# A nanobody meets acyl carrier protein

An arginine stands out from a short helix on our target, a positive charge with leucines close by. The target is a bacterial acyl carrier protein, and the binder we are editing is a nanobody.

Here is the target: METEEILRELDTIFRDILKNENIALTPATTAKDVEGWDSLTNMRLITAIEKHYNIRFGLREILKFKHVGDLCASIQAKKK

And here is the starting nanobody: QVQLVESGGGLVQPGGSLRLSCAASGRLSEDDIINWVRQPPGKGLEWVSGINLYNGFAVYADSVEGRFTIIRDNDKKMVYLQMTSLKTEDTAVYYCAKDNVDDSPDEPGFDSEGQGTQVTVSS

Predicted complex (target, then binder):
């Protein structure tokens, strides 16, 4: 899958979990850029993403995500 | 370089609480990830929890989620592990450790060289 396809799907997931229809993610987006994205909602987002793509993230891997682009790259690697 | 020193362990009854401290001396990057790992008697290291110092996001092993809370205080260069509802299986030496860059995705690699702090949960 291409990064743009992943970003569009992540927009939907983020908007639903964070209850904000105005979210528009870029690879450079961080948690500080998105209202409502905190430690608790981060784990809800991760769970929803895992279910959507039928993948599993490592727990330490989750800690290392800094930008949405990191998340996209991990999704791509796991969806070969 | 950074040195991490653990403290706050002790003997508690099942259901009790303890708060462990991890004091950092030297240099921490704001992007560093600090973890708590533990070694139960006669077993290998088990990852417990981690926190990203930049954003404060925390992740927990299933065995401790809901009972343990990892907390950062960047101004004091401290990380804490607040433990509640302790069980006998939580008995271990607890270490704090900074992540290294050579990890495989699902294998912890840590550079903790301290002696740790003993937590004993017993009736």
């Amino acid at each position: 899958m291409e990064t743009e396809e992943i970003l569009r799907e992540l927009d939907t997931i983020f908007r639903d979990i964070l209850k904000n229809e105005n979210i528009a993610l870029t690879p450079a987006t961080t948690a500080k850029d998105v209202e409502g994205w905190d430690s608790l909602t981060n784990m809800r987002l991760i769970t929803a993403i895992e279910k959507h793509y039928n993948i599993r993230f490592g727990l330490r891997e989750i800690l290392k995500f800094k930008h949405v682009g990191d998340l996209c790259a991990s999704i791509q690697a796991k969806k070969k | 370089q950074v040195q991490l020193v653990e403290s706050g362990g002790g003997l508690v009854q099942p259901g009790g609480s303890l708060r462990l401290s991890c004091a950092a001396s030297g240099r921490l990057s704001e992007d560093d990830i600090i973890n708590w790992v533990r070694q139960p008697p006669g077993k290998g290291l088990e990852w417990v929890s981690g926190i990203n110092l930049y954003n404060g996001f925390a992740v927990y092993a299933d065995s401790v989620e809901g009972r343990f809370t990892i907390i950062r205080d960047n101004d004091k260069k401290m990380v804490y592990l607040q433990m509640t509802s302790l069980k006998t299986e939580d008995t271990a030496v607890y270490y704090c450790a900074k992540d290294n860059v050579d990890d495989s995705p699902d294998e912890p690699g840590f550079d903790s060289e301290g002696q740790g702090t003993q937590v004993t949960v017993s009736s």

Every structure and outcome you will see is a computer prediction, and none is measured. Numbering runs sequentially along each chain, with no antibody scheme. Edits are always to the binder, and each design is compared with the best so far, which I call the baseline.

## The helix bearing Arg60 and Leu63

We begin with leucine in place of Val59 and glutamate in place of Phe110. The valine nestles against the target's Leu59, Ile62 and Leu63, and the phenylalanine rests on its Arg60. Against the baseline, the pair lowers predicted affinity. Leucine reaches target Met43 as well, but glutamate finds no steady partner, and binder Trp47 and Gly109 let go of Arg60. An opposite charge apparently does not guarantee a salt bridge.

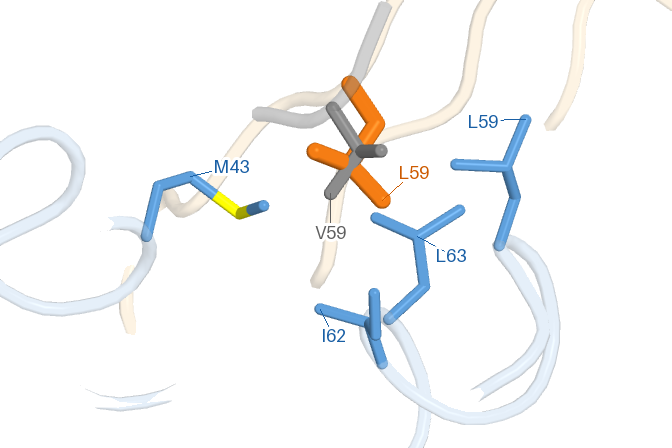
Leucine (new, orange) in place of Val59 (old, gray), with target Met43, Leu59, Ile62 and Leu63 in blue. Only one of the repeated predictions is pictured each time, with dashes for its possible hydrogen bonds; some don't hold up in repeat predictions, and the text doesn't count them.

Next comes serine in place of Asn100, which has no steady target contact. If this edit were made, binding would be expected to stay much the same. Serine only grazes target Lys64, so we keep the asparagine.

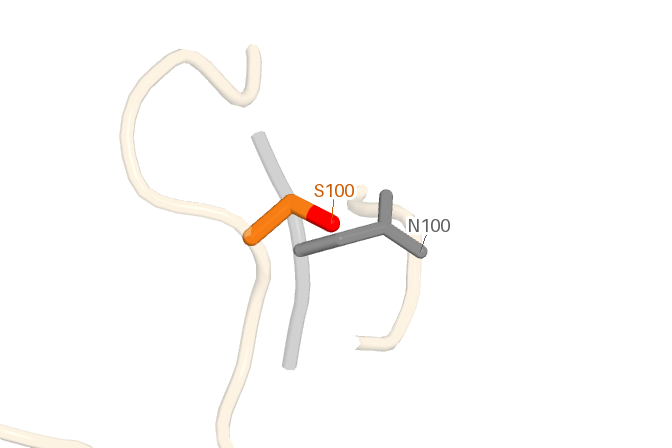
Serine in place of Asn100, with no target residue near enough to draw.

Now take isoleucine in place of both Phe57 and Asp99. The ring lies across target Ala31, Trp37, Asp38, Ser39 and Asn42, while the aspartate forms a salt bridge with target Arg60. This variant's modelled grip is far looser than before. Binder Ile57 misses Trp37 and Ser39, and Arg60 loses the bridge along with its contacts to binder Gly109 and Phe110. Either edit could be responsible.

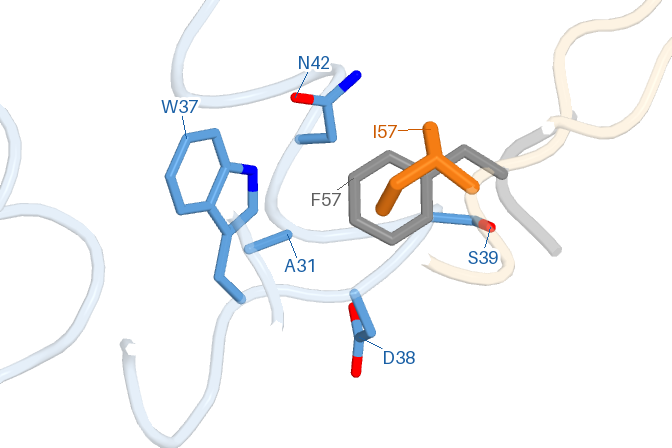
Isoleucine in place of Phe57, beside target Ala31, Trp37, Asp38, Ser39 and Asn42.

Consider glutamate in place of Asp31 and leucine in place of Asp99. These aspartates pair with target Lys66 and Arg60, respectively. Predicted binding falls far short of the baseline, and no reliable pose emerges. I suspect the lost charge at 99, though the edits are not separated.

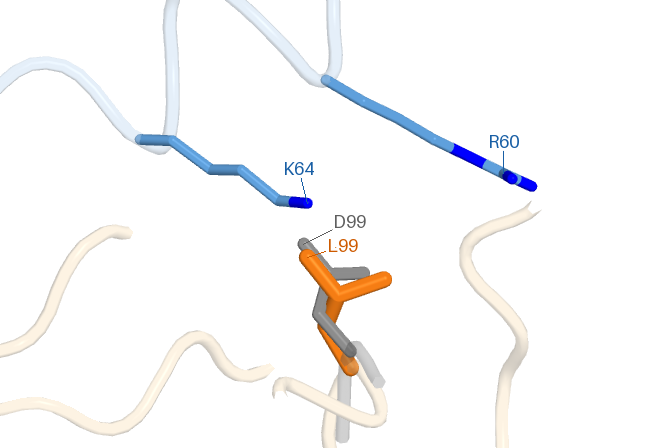
Leucine in place of Asp99, near target Arg60 and Lys64.

What about methionine in place of Asn52, which hydrogen-bonds to the backbone of target Leu63? I'd call it a heavy loser for predicted binding. Methionine leans on Leu63 without that bond, and the pose shifts, taking binder Phe57 off target Ala31, Trp37 and Asp38 and onto Met43 and Ile62. The asparagine's amide probably holds the binder in register.

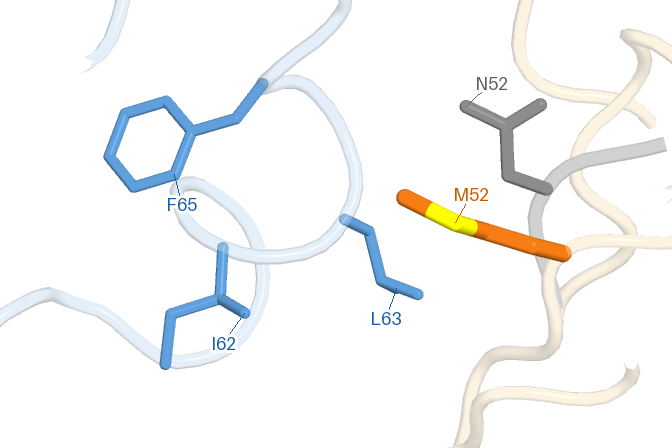
Methionine in place of Asn52, with target Ile62, Leu63 and Phe65.

The next design has tryptophan in place of Gly50, which skims target Leu63, and aspartate in place of Tyr54, which rests on target Lys32. Relative to the baseline, computed affinity drops sharply. There is no trustworthy pose to inspect, but a large ring may simply not fit where glycine sits.

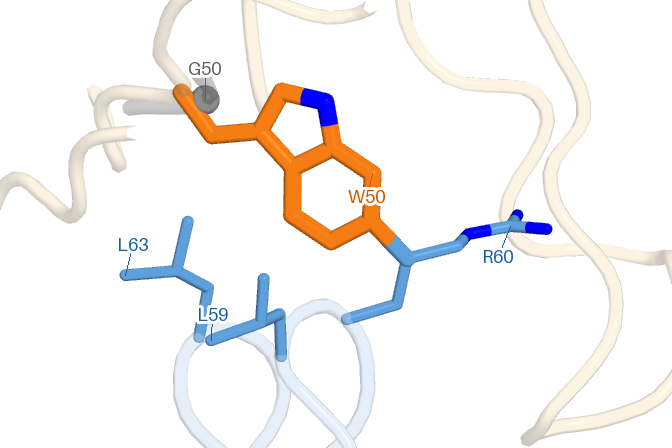
Tryptophan in place of Gly50, facing target Leu59, Arg60 and Leu63.

## The long binding loop and target Lys64

Now we have aspartate in place of both Glu30 and Pro108. The glutamate has no steady partner, and the proline, in the nanobody's long third binding loop, brushes target Arg60. With these edits, binding is predicted to improve, and this becomes the baseline. Neither new residue holds the target, but binder Asp99 gains a salt bridge to target Lys64, and binder Ser104 a backbone hydrogen bond to it. Perhaps the loop settles differently without proline, though neither edit is tested alone.

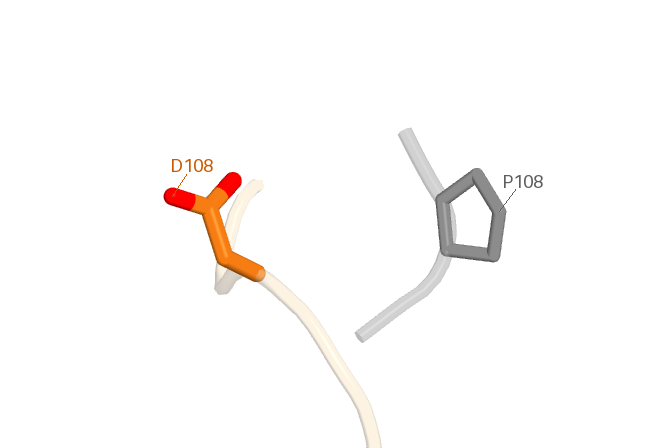
Aspartate in place of Pro108, with the old binder laid onto the new pose and no target residue near enough to draw.

Try proline in place of Ile33, which touches target Leu63 and Lys64, with leucine in place of Phe57 on the patch around target Trp37. The predicted grip is no tighter or looser, so the baseline stays. Proline keeps both partners, and leucine keeps all but Ser39. Elsewhere, gains may offset losses: binder Asn52 adds a bond to the backbone of target Phe65, for example, while binder Val59 leaves target Ile62.

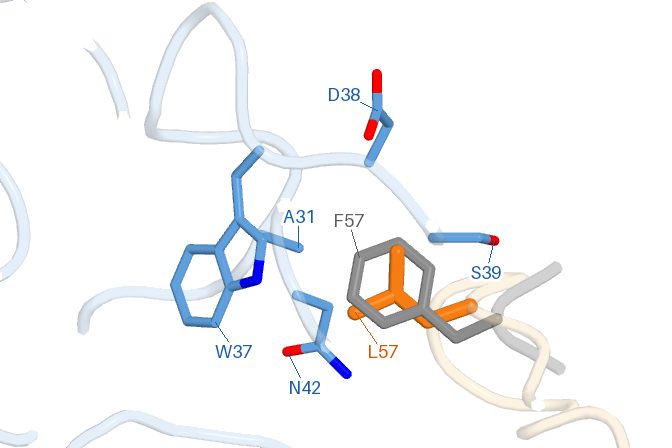
Leucine in place of Phe57, beside target Ala31, Trp37, Asp38, Ser39 and Asn42.

Next is serine in place of Asp99, which now bridges target Arg60 and Lys64, with glutamine in place of Asn100, which grazes that lysine. In the prediction, this variant underperforms the baseline. Neither new residue keeps a steady contact. Since position 100 tolerates the earlier serine, the missing salt bridges are the likelier cause.

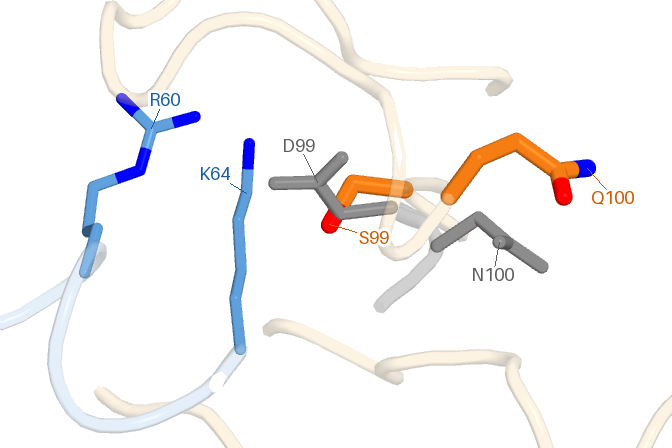
Serine in place of Asp99 and glutamine in place of Asn100, near target Arg60 and Lys64.

Then comes lysine in place of Ala58, whose backbone hydrogen-bonds to target Ser39, and serine in place of Asp103, which just reaches target Lys64. I'd call this pair a winner for predicted binding, and we carry both forward. Lysine preserves the backbone bond, while serine hydrogen-bonds to Lys64 through both backbone and side chain. It is tempting to credit those new bonds, but two things have changed at once.

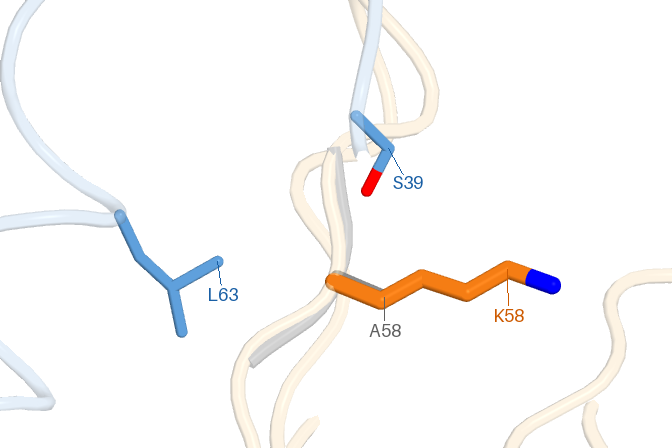
Lysine in place of Ala58, with target Ser39 and Leu63.

Along the same loop, take leucine in place of Pro105, which lightly touches target Lys64. This keeps modelled affinity at baseline and is not adopted. Leucine lies against target Arg60, Glu61 and Lys64, while binder Val101 loses target Lys66. The new packing may merely compensate for that loss.

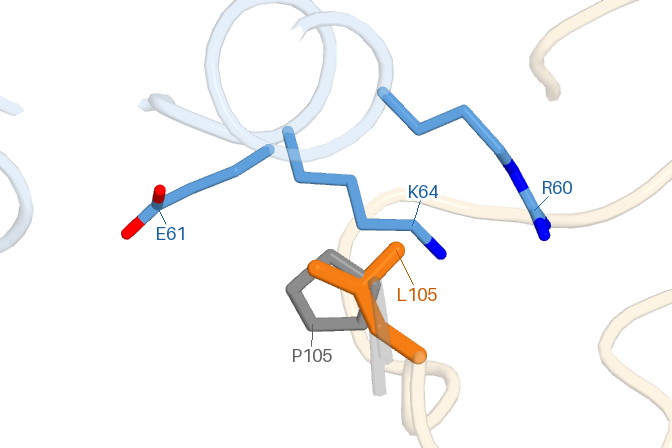
Leucine in place of Pro105, beside target Arg60, Glu61 and Lys64.

Suppose we put aspartate in place of Gly50, at the edge of target Leu63, and glutamine in place of Asp99, the partner of target Arg60 and Lys64. Binding would be severely compromised, the prediction says, and no dependable pose appears. Glutamine cannot supply the negative charge, and an acid beside a leucine may be costly to bury.

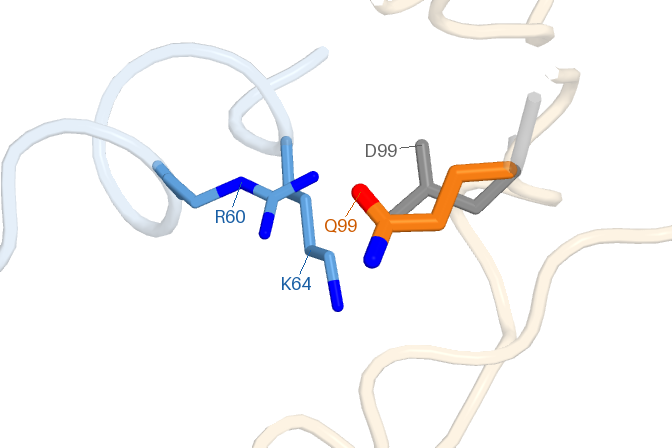
Glutamine in place of Asp99, near target Arg60 and Lys64.

## The target's Trp37 patch and the surrounding lysines

Here is serine in place of Phe57, which covers the target's Trp37 patch, and glutamate in place of Val101, which in this baseline lies against target Lys64 and Lys66. The computed grip is much looser, with no convincing pose. Both edits remove nonpolar packing, which the nearby positive charges apparently cannot make up for by attracting glutamate.

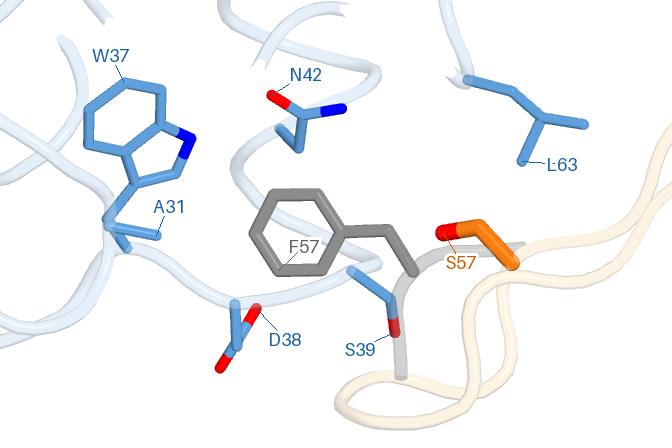
Serine in place of Phe57, with target residues including Trp37, Ser39 and Leu63.

Now take tyrosine in place of Ser103, which hydrogen-bonds to target Lys64. Predicted binding trails the baseline. Tyrosine only skims the lysine, binder Val101 loses it, and binder Val59 slips from target Ile62. Beyond the lost bonds, the ring's bulk may disturb the surrounding fit.

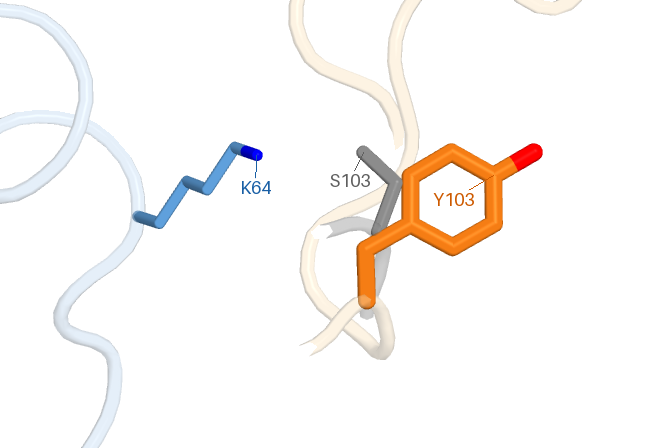
Tyrosine in place of Ser103, next to target Lys64.

Consider tryptophan in place of both Asp31, by now only brushing target Lys66, and Phe57 on the target's Trp37 patch. I'd call this a loser by a wide margin for modelled binding. Yet both tryptophans retain the old contacts, and binder Tyr54 gains a hydrogen bond to target Lys32. The contacts do not explain this result.

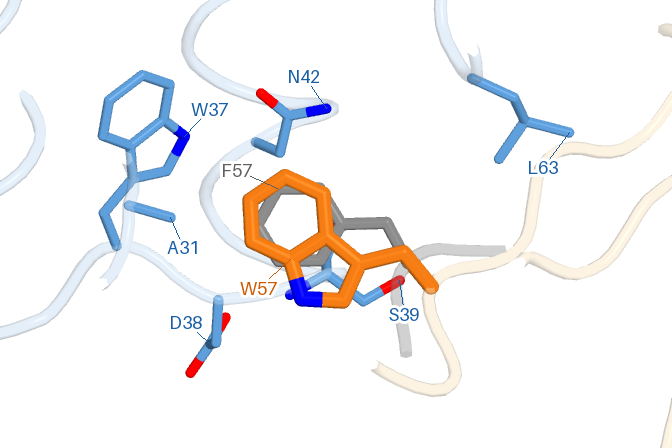
Tryptophan in place of Phe57, with target residues including Ala31, Trp37 and Asn42.

Next we have glutamate in place of Asp31, at the fringe of target Lys66, and glycine in place of Asp99, which pairs with target Arg60 and Lys64. Compared with the baseline, these greatly lower expected affinity. Glutamate forms a salt bridge to Lys66, but glycine holds nothing. A bridge at the edge seemingly cannot replace those at 99, and glycine may also slacken the loop.

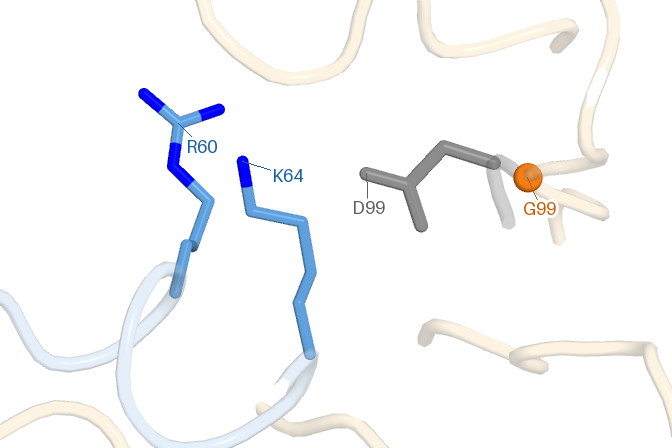
Glycine in place of Asp99, near target Arg60 and Lys64.

What about glycine in place of Tyr54, whose ring leans on target Lys32? With this edit, binding is expected to improve, and it joins the baseline. Glycine has no steady target contact, so the contacts offer no explanation. It may let the second binding loop turn more comfortably, but that is a guess.

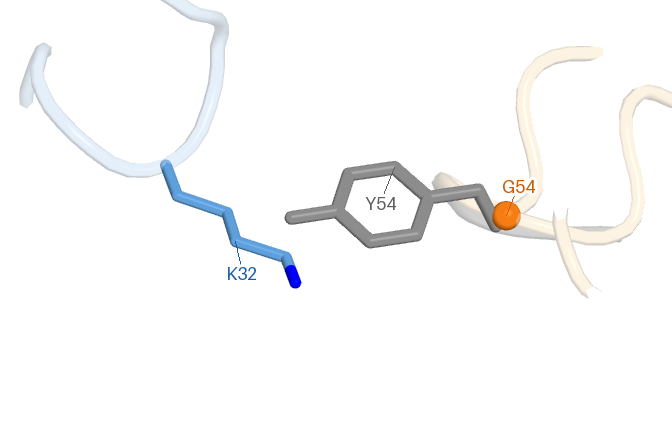
Glycine in place of Tyr54, beside target Lys32.

Now put aspartate back in place of Ser103, the hydrogen-bonding partner of target Lys64. The modelled grip is about as tight as before, and serine stays. Aspartate only grazes the lysine, while binder Gly109 regains its backbone bond to target Arg60. Serine's bonds therefore look replaceable, which points to bulk as tyrosine's problem and hints that binder Lys58 contributes to the earlier gain.

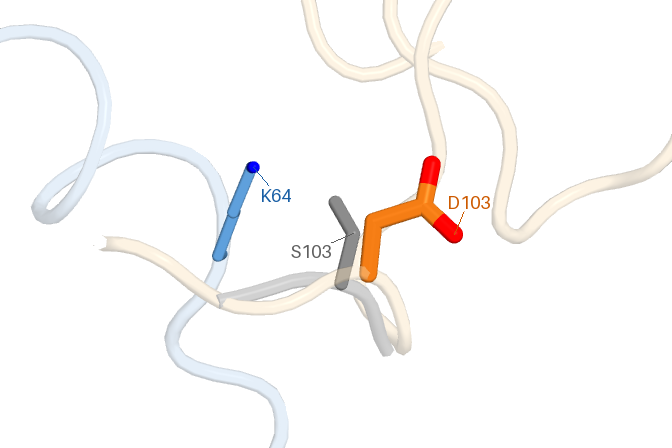
Aspartate in place of Ser103, next to target Lys64.

## The whole interface

The best design carries aspartate in place of Glu30 and Pro108, glycine in place of Tyr54, lysine in place of Ala58 and serine in place of Asp103. It is predicted to bind far better than the start, with a confidently modelled interface.

Its sequence is: QVQLVESGGGLVQPGGSLRLSCAASGRLSDDDIINWVRQPPGKGLEWVSGINLGNGFKVYADSVEGRFTIIRDNDKKMVYLQMTSLKTEDTAVYYCAKDNVDSSPDEDGFDSEGQGTQVTVSS

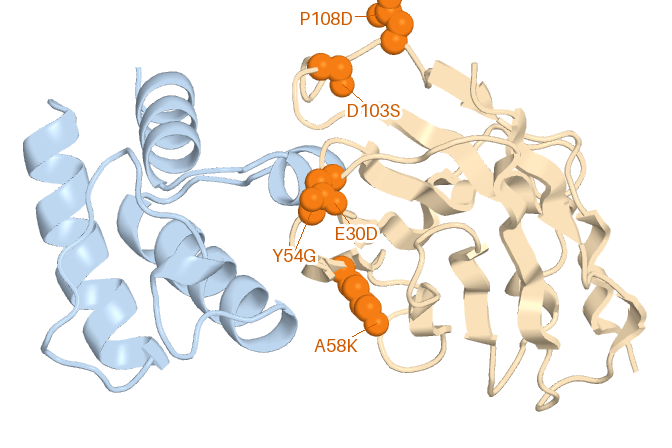
The final complex, with the target pale blue, the binder pale orange and the side chains that differ from the start as orange spheres.

So what does this target want? The predictions favor an aspartate at binder position 99, facing target Arg60 and Lys64. Every design that replaces it fares worse, although always alongside another edit. They also favor asparagine at 52, bonding to the backbone of target Leu63.

Around those polar anchors, the binder's nonpolar Ile33, Trp47, Val59 and Phe110 cover the target helix, while its Val101 and Asp102 meet target Lys66. The target's Trp37 patch suits phenylalanine at binder position 57, with leucine tolerated in one pairing. Glycine is favored at 54, and either serine or aspartate serves at 103. Keep the binder's Asp30, Lys58 and Asp108 too, remembering that each arrives as part of a pair.

The predictions argue against methionine at 52 and tyrosine at 103. Less directly, through paired edits, they discourage bulk or charge at 50, acids at 101 and 110, and isoleucine, serine or tryptophan at 57. And they give no reason to chase contacts for their own sake, since a design can give one up and still be predicted to bind better.